# Fitting an antibody to the helices of a bacterial cytochrome c

A helical surface that mixes charged side chains with small nonpolar patches poses two demands. A binder has to cover the greasy spots, and it has to offer partners to the charges it shields from water. Here that surface belongs to a bacterial cytochrome c, and the binder is an antibody Fv. All structures and binding effects described are computed, and none is measured.

Target sequence: MKSAKLKSLKLQSVKSFGLIALTALALTACGDKAPAGASSATSPDVKARQDLMQDWRAANDILKGMMENPANFDAATFKEQAEFISGSTVQMWTHFNDANAKGDSQDAVWSDAAGFQTKKDEFDAATQNLVAVAATAQSADDVHTAFGAMAENCGSCHKVYKK

Starting design: VH: QVQLVQSGAEVKKPGSSVKVSCKASGYTGRIYAIHWVRQAPGQGLEWMGIIYINLGLAYYNQRFKGRVTITADESTSTAYMELSSLRSEDTAVYYCARKDNPDSGLVYWGQGTLVTVSS VL: DIVMTQTPLSLSVTPGQPASISCRSSQSLDDDFWGTDLHWYLQKPGQSPQLLIYKVSDRASGVPDRFSGSGSGTDFTLKISRVEAEDVGVYYCMQGSFTSSTFGQGTKLEIK

Backbone model:
Amino acid sequence: MKSAKLKSLKLQSVKSFGLIALTALALTACGDKAPAGASSATSPDVKARQDLMQDWRAANDILKGMMENPANFDAATFKEQAEFISGSTVQMWTHFNDANAKGDSQDAVWSDAAGFQTKKDEFDAATQNLVAVAATAQSADDVHTAFGAMAENCGSCHKVYKK
Amino acid sequence: QVQLVQSGAEVKKPGSSVKVSCKASGYTGRIYAIHWVRQAPGQGLEWMGIIYINLGLAYYNQRFKGRVTITADESTSTAYMELSSLRSEDTAVYYCARKDNPDSGLVYWGQGTLVTVSS
Amino acid sequence: DIVMTQTPLSLSVTPGQPASISCRSSQSLDDDFWGTDLHWYLQKPGQSPQLLIYKVSDRASGVPDRFSGSGSGTDFTLKISRVEAEDVGVYYCMQGSFTSSTFGQGTKLEIK
Repeated sequence: MKSAKLKSLKLQSVKSFGLIALTALALTACGDKAPAGASSATSPDVKARQDLMQDWRAANDILKGMMENPANFDAATFKEQAEFISGSTVQMWTHFNDANAKGDSQDAVWSDAAGFQTKKDEFDAATQNLVAVAATAQSADDVHTAFGAMAENCGSCHKVYKK
Repeated sequence: QVQLVQSGAEVKKPGSSVKVSCKASGYTGRIYAIHWVRQAPGQGLEWMGIIYINLGLAYYNQRFKGRVTITADESTSTAYMELSSLRSEDTAVYYCARKDNPDSGLVYWGQGTLVTVSS
Repeated sequence: DIVMTQTPLSLSVTPGQPASISCRSSQSLDDDFWGTDLHWYLQKPGQSPQLLIYKVSDRASGVPDRFSGSGSGTDFTLKISRVEAEDVGVYYCMQGSFTSSTFGQGTKLEIK
């Protein structure tokens, strides 16, 4: 197996995450999935959540790829992707402020704001811990537990707050 | 509008190499991946690998035993697939393909590049 | 590698009748957060493949509602409620795990 090492080219520079609207028909935002072929105006917050969730999915795929292929672990790439997820959580949460912009989110996101806040805090903490572990990691084994904890927090939030 | 435009058909001799290009247009985004899929005449689809163009990070189908190299030029949004030590059974149409988003299947397909390996 | 096995490999159907194609993976495709990346494609004669169904059951844009997908775990099914002449071609399932993808062998659908 060959994998390109891109350690230095896309350093942890925070890429401009201009929410360039990818016109996504199948959405990955927490609770913001539009059916394929169903076209309607999407609120700015719903669209922003969808775009960022797509970026999180892409980052997660790279991280998980390194877990599945430990010989290809690249510390700089792992750290960069982990930092992107953690560093963009505040932006993600701002897109849940408008209760009218529900998309695929359950009503409980707003009607159980305390419960949703708990899930946001747990996810934020899991991503911050992943970044901390990644800062000194030399192998997939070094990050495995922290990555698993982040993935578990993703699943538990979706189970409750996504339709 | 998303388009994937591939390089033209090639005729190659056994033992040589071929490099097929795939220029992607109409996309922006933080992470952008191109898949390579081939199809021998009368046969099914065979996944060859993926490259994340903006990272230069590639993963491969192990069946090619290190004969495939997938690269990218981010500045031109172009992916390349190079297959070495060509055999007659490598005669196939080679496709590049892309998802619309990470949750979709392969929505966008290039036109295909016929590579003919003949002695 | 995840192996995808389709049955049948060939299917001959009278127009207007239903058709069903099975796809089995060598390991579960369930995912607790991202969902199941199981997709279906149709390749009509002389054409590039086209996406029919993604994420097990979601129809791609422009795909008629006579096409439906279902399944979970290791077992997935594509159904065509009423086969039409334009449905001729080869159907492929695909799993799209994170750093690899695998196609089934294909199912050739013909009109008899």

Numbering runs sequentially along each chain, without an antibody numbering scheme. Binder residues are marked VH or VL, and unmarked residues belong to the target. Each round alters the current lead, the best design so far, and is judged against it.

## Round 1: VL Phe98Pro

What happens when proline replaces an aromatic ring in CDR-L3?

Result: The swap is predicted to improve binding and enters the current lead. VL Phe98 lies against Asp61 and Lys64, whereas proline keeps only Asp61, and the binder shifts. The contacts alone do not explain the gain.

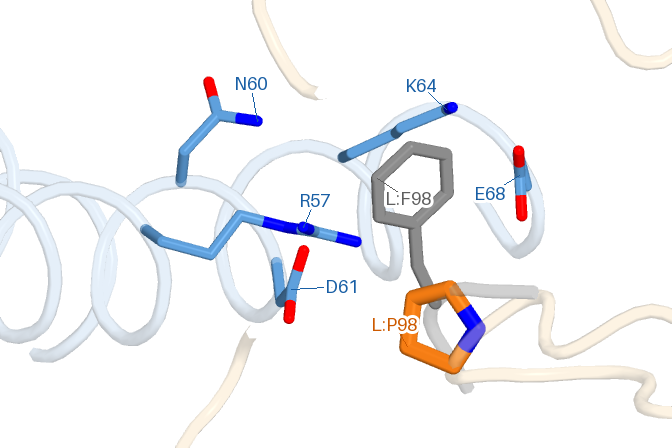
VL Phe98Pro near Asp61 and Lys64, with the old side chain gray, the new one orange and target residues blue. The close-ups each come from a single predicted structure, whose polar contacts are dashed; the discussion ignores those that don't recur across predictions.

## Round 2: VH Asn54Asp

Does turning a CDR-H2 amide into an acid matter?

Result: It is predicted to be harmless, with no gain, so the lead stays. Neither side chain holds a lasting contact with the target, although the binder shifts and the backbone of VH Ala58 gains a hydrogen bond to Asn72.

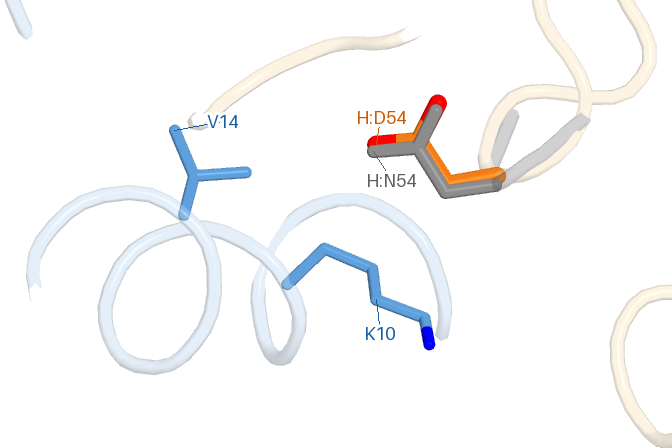
VH Asn54Asp with Lys10 and Val14, the old binder overlaid on the new pose.

## Round 3: VH Arg30Tyr

How does tyrosine compare with arginine in CDR-H1?

Result: The variant ranks worse and is dropped. VH Arg30 rests against Asp55 and Phe84 and hydrogen-bonds to Gln81. Tyrosine keeps none of this, and neighboring VH Ile31 loses Ala58 and Ile62 as the binder moves. A flexible, positive side chain probably suits this partly acidic patch better than a ring.

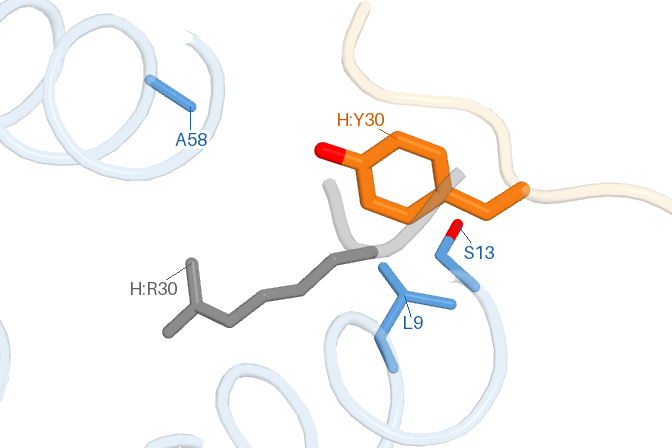
VH Arg30Tyr with Leu9, Ser13 and Ala58, the old binder overlaid on the new pose.

## Round 4: VL Asp32Glu

What does lengthening a CDR-L1 acid by one carbon do?

Result: It is predicted to impair binding and is not kept. VL Asp32 forms a salt bridge with Lys159 in the current lead, while glutamate finds no stable partner and the binder sits differently. Since the charge is unchanged, geometry seems to matter here.

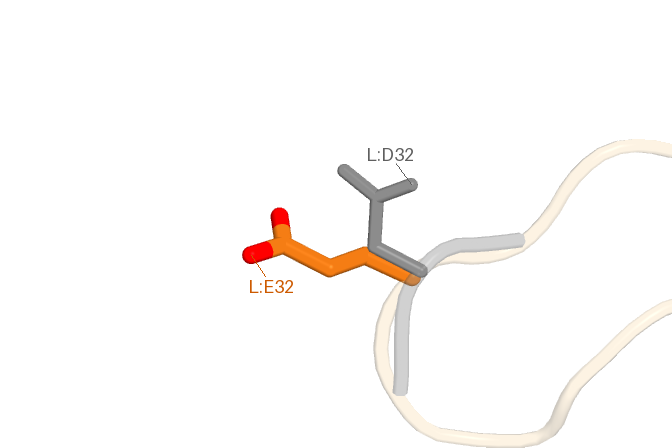
VL Asp32Glu, the old binder overlaid on the new pose, with no target residue near enough to draw.

## Round 5: VH Tyr59Asp / VL Asp37Thr / VL Ser61Asp

What follows from adding two acids and removing another?

Result: The set is predicted to be harmful, and the lead stands. VH Tyr59 covers Gly65, Asn69 and Asn72 and hydrogen-bonds to the backbone of Ile62 and Met66, whereas aspartate offers only hydrogen bonds to the two asparagines. VL Thr37 gives up a salt bridge to Arg57, and VL position 61 stays out of contact. Either loss could be responsible.

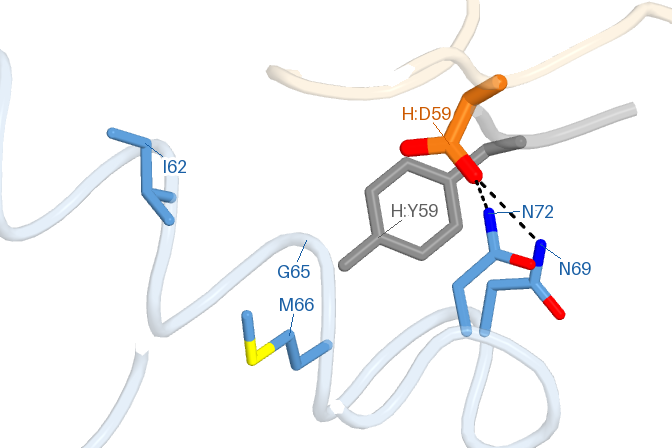
VH Tyr59Asp with Ile62, Gly65, Met66, Asn69 and Asn72.

## Round 6: VL Ala60Gly

How does the design respond to losing a methyl group in CDR-L2?

Result: It ranks about the same, so alanine stays. The binder shifts, but neither residue engages the target consistently.

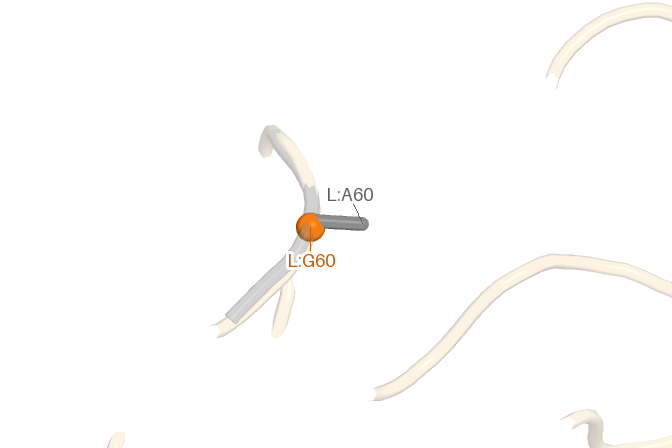
VL Ala60Gly, the old binder overlaid on the new pose, with no target residue near enough to draw.

## Round 7: VH Arg30Lys / VH Asn101Gly / VL Gly35Phe

What comes of exchanging one base for another while resizing two loop residues?

Result: The combination is predicted to be tolerated but does not replace the lead. The binder adopts a different placement, in which VH Lys30 trades Gln81 and Phe84 for contact with Asp51 and a salt bridge to Asp55. VH Gly101 exchanges a Gln54 contact for a backbone hydrogen bond to Arg57, and VL Phe35 newly reaches Lys7 and Ser8. Gains and losses may cancel.

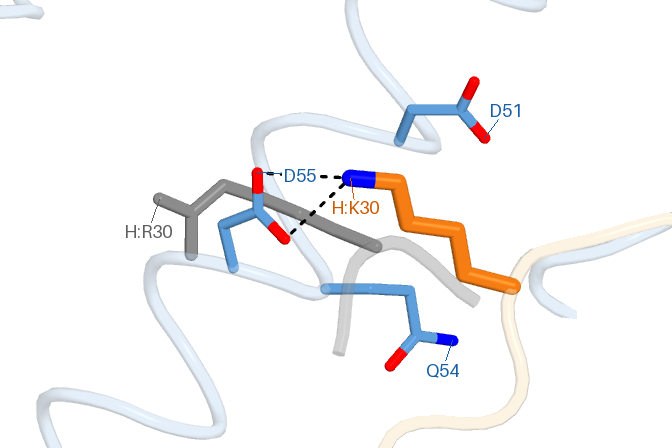
VH Arg30Lys with Asp51, Gln54 and Asp55, the old binder overlaid on the new pose.

## Round 8: VH Tyr32Asn / VH Asn54Asp / VH Val107Ala

How does one swap in each VH binding loop affect the design?

Result: This variant is expected to be a stronger binder and becomes the current lead. None of these positions contacts the target reliably before or after, so any benefit is presumably indirect. VH Asn54Asp is neutral alone in round 2, which points to the other swaps or to the combination.

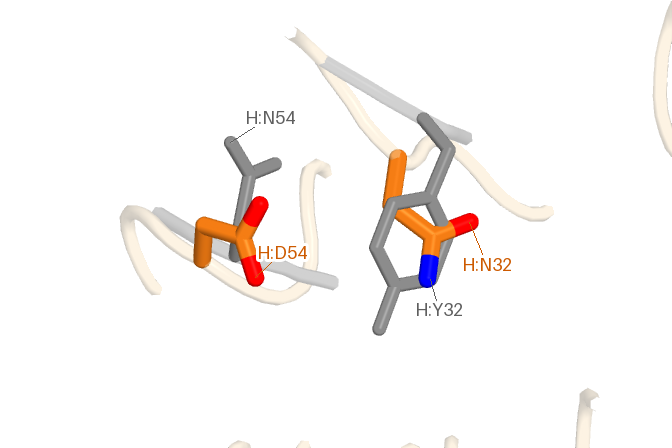
VH Asn54Asp and VH Tyr32Asn, with no target residue near enough to draw.

## Round 9: VH Arg30Phe / VH Tyr59Leu / VH Pro102Gln

What happens when three VH contact residues change together?

Result: The design ranks far worse and is discarded. VH Phe30 meets Gln54 instead of Asp55, Gln81 and Phe84. VH Leu59 leaves Gly65, Asn69 and Asn72 and only grazes Ile62, while VH Gln102 keeps Gln54 and Arg57 but loses Ala58. VH Ile31 and VH Leu55 also come away from Ile62. Poorer nonpolar coverage is a likely cause, though no single swap can be blamed.

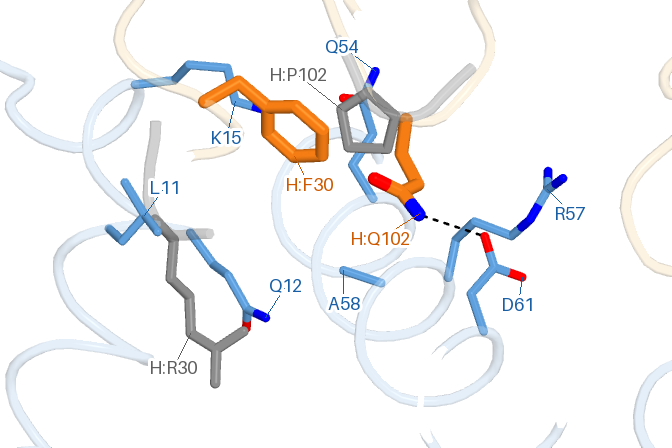
VH Arg30Phe and VH Pro102Gln with Gln54, Arg57 and Ala58, the old binder overlaid on the new pose.

## Round 10: VL Pro98Tyr

How does a ring bearing a hydroxyl fare at this CDR-L3 position?

Result: The swap is predicted to be harmless but no better, and proline remains. Proline touches only Asp61, while tyrosine adds Lys64, Gly65 and a hydrogen bond to Glu68. VL Thr99 loses its hydrogen bond to Asn69, which may offset the wider coverage.

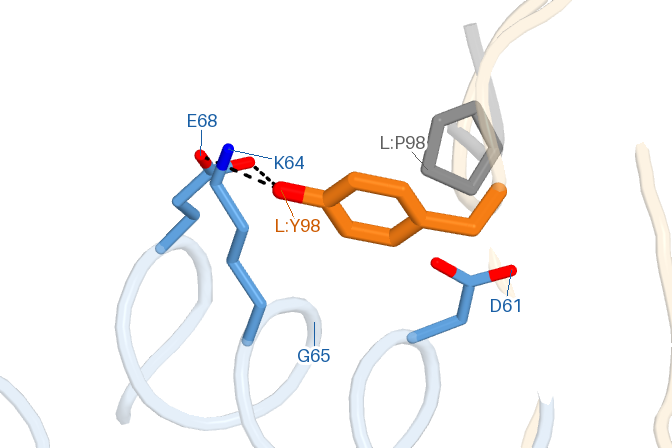
VL Pro98Tyr with Asp61, Lys64, Gly65 and Glu68, the old binder overlaid on the new pose.

## Round 11: VH Asp103Tyr

What is the effect of replacing a CDR-H3 acid with tyrosine?

Result: Predicted binding is essentially unchanged, and the lead stays. The salt bridge to Arg57 gives way to a ring lying against Gln54 and Arg57. That contact may compensate, especially with VL Asp37 still available to balance the arginine's charge.

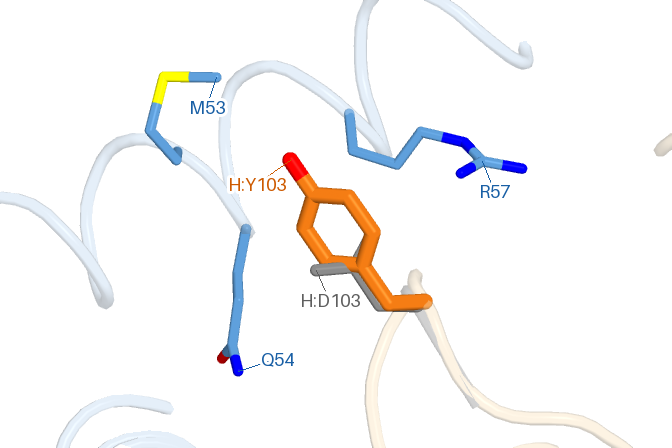
VH Asp103Tyr with Met53, Gln54 and Arg57, the old binder overlaid on the new pose.

## Round 12: VH Asn101Tyr / VH Asp103Gln / VL Asp37Tyr

What if larger, neutral side chains occupy all three positions?

Result: The set is predicted to be severely damaging and is rejected. VH Tyr101 still touches Gln54, but both salt bridges to Arg57 disappear. VH Gln103 and VL Tyr37 now lie against the arginine, the latter adding a hydrogen bond. Enclosing a positive charge without either acid is probably costly, though the added bulk may contribute.

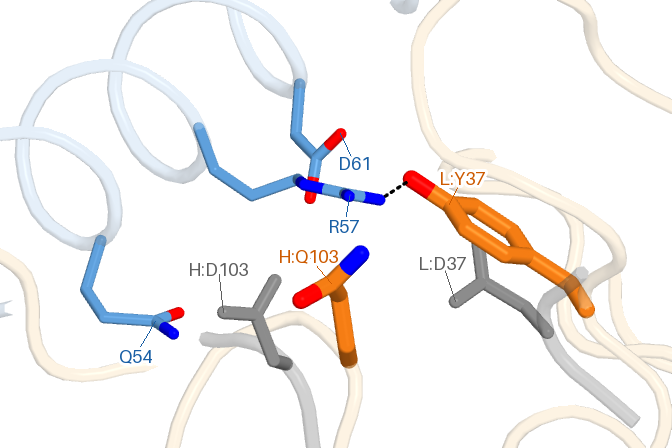
VH Asp103Gln and VL Asp37Tyr with Gln54, Arg57 and Asp61.

## Round 13: VH Ile31Tyr / VL Asp32Tyr / VL Pro98Tyr

How do three tyrosines spread across the interface perform?

Result: The variant is expected to be a weaker binder and is set aside. VH Ile31 fits against Ala58 and Ile62, whereas tyrosine merely brushes Ala58. VL Tyr32 stays beside Lys159 but cannot form the salt bridge, and VL Tyr98 adds Lys64 to the Asp61 contact. Because that last swap is neutral alone, the first two are the likelier causes.

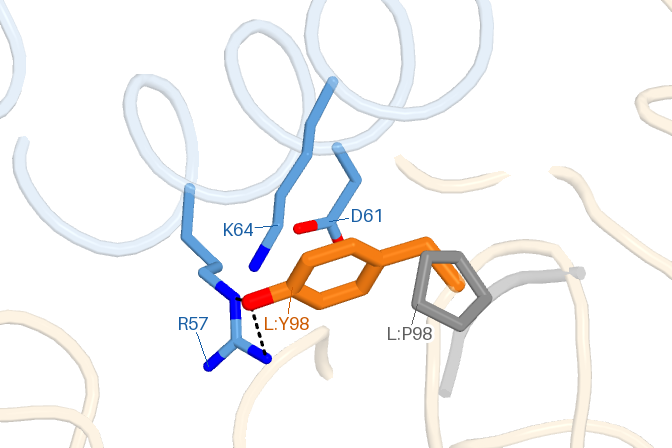
VL Pro98Tyr with Arg57, Asp61 and Lys64, the old binder overlaid on the new pose.

## Round 14: VH Tyr52Ser / VH Leu55Ile / VL Ser97Phe

What does reshaping CDR-H2 while enlarging a CDR-L3 residue do?

Result: The design ranks far worse, leaving the lead in place. Beforehand, VH Tyr52 and VH Leu55 both cover Ile62, and VL Ser97 skims Glu68. The variant cannot be placed reliably on the target, so its contacts are unknown. Uncovering Ile62 and crowding near Glu68 are both possible explanations.

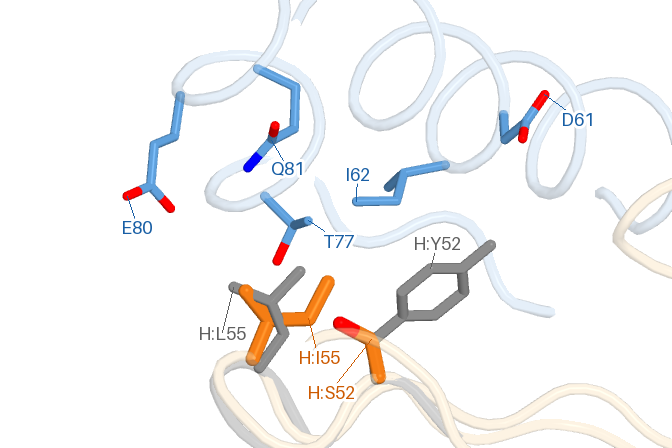
VH Leu55Ile and VH Tyr52Ser with Ile62, Thr77 and Gln81, the variant overlaid on the earlier design's pose.

## Round 15: VL Phe33Ile

How does a branched aliphatic side chain compare with a ring in CDR-L1?

Result: The swap is predicted to be advantageous and joins the current lead. VL Phe33 touches Met53, Cys154 and His158. Isoleucine sits against Cys154 and Gly155 and keeps the backbone hydrogen bond to His158. Elsewhere, VH Leu55 gains Thr77, while VH Arg30 loses Asp55 and VL Thr99 loses Gly65. The smaller nonpolar group may fit this helix more snugly.

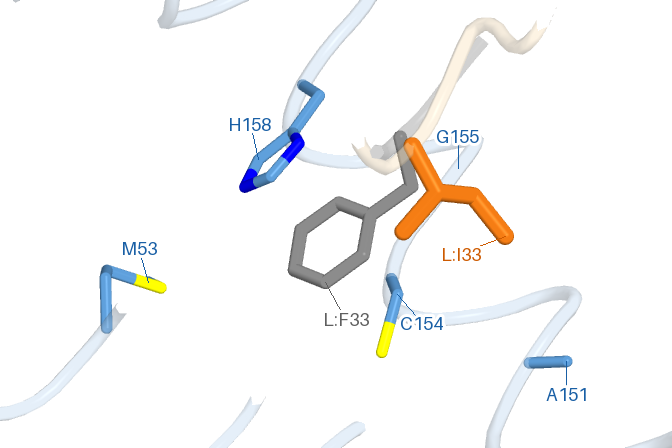
VL Phe33Ile with Met53, Cys154, Gly155 and His158.

## Round 16: VL Ser61Arg

What does an extra positive charge in CDR-L2 do?

Result: It is predicted to be tolerated, without benefit, and is not carried forward. Neither serine nor arginine makes a persistent contact with the target.

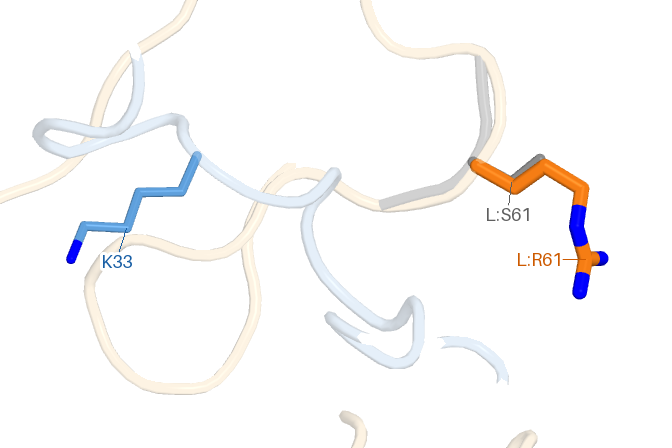
VL Ser61Arg with the target's Lys33.

## The final design

The best design overall is the lead from round 15, carrying VH Tyr32Asn / VH Asn54Asp / VH Val107Ala / VL Phe33Ile / VL Phe98Pro. It ranks far better than the start, and its interface is predicted with confidence.

Final design: VH: QVQLVQSGAEVKKPGSSVKVSCKASGYTGRINAIHWVRQAPGQGLEWMGIIYIDLGLAYYNQRFKGRVTITADESTSTAYMELSSLRSEDTAVYYCARKDNPDSGLAYWGQGTLVTVSS VL: DIVMTQTPLSLSVTPGQPASISCRSSQSLDDDIWGTDLHWYLQKPGQSPQLLIYKVSDRASGVPDRFSGSGSGTDFTLKISRVEAEDVGVYYCMQGSPTSSTFGQGTKLEIK

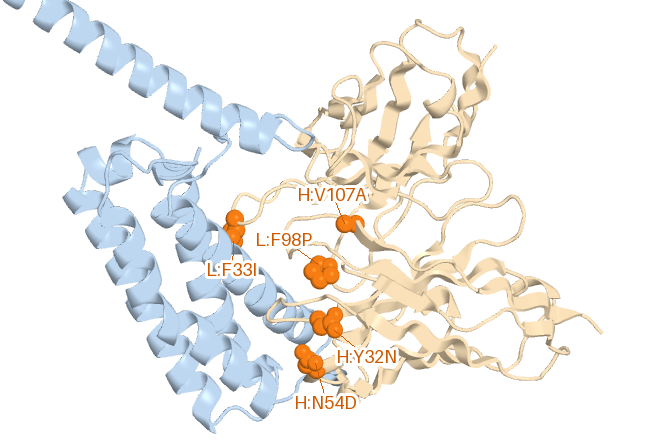
The final complex, with the target pale blue, the binder pale orange and side chains that differ from the start as orange spheres.

## What this target wants

The predictions favor acidic partners for Arg57, supplied by VL Asp37 and VH Asp103, although the latter alone can give way to tyrosine. They also favor nonpolar cover over Ala58 and Ile62 from VH Ile31, VH Tyr52, VH Leu55 and VH Pro102, with the ring of VH Tyr59 across Gly65, Asn69 and Asn72. Much of this evidence comes from combined swaps, so individual contributions remain uncertain. VL Trp34 spans Met53, Trp56, Arg57 and Asn60 but is never varied.

Single swaps favor arginine over tyrosine at VH position 30, aspartate over glutamate at VL position 32, and isoleucine over phenylalanine at VL position 33. At VL position 98, proline outranks phenylalanine, and tyrosine does about as well as proline.

The predictions argue against removing both acids around Arg57, pulling side chains away from Ile62, or placing rings at VH position 30 and perhaps VH position 31. A wider set of contacts does not by itself bring stronger predicted binding.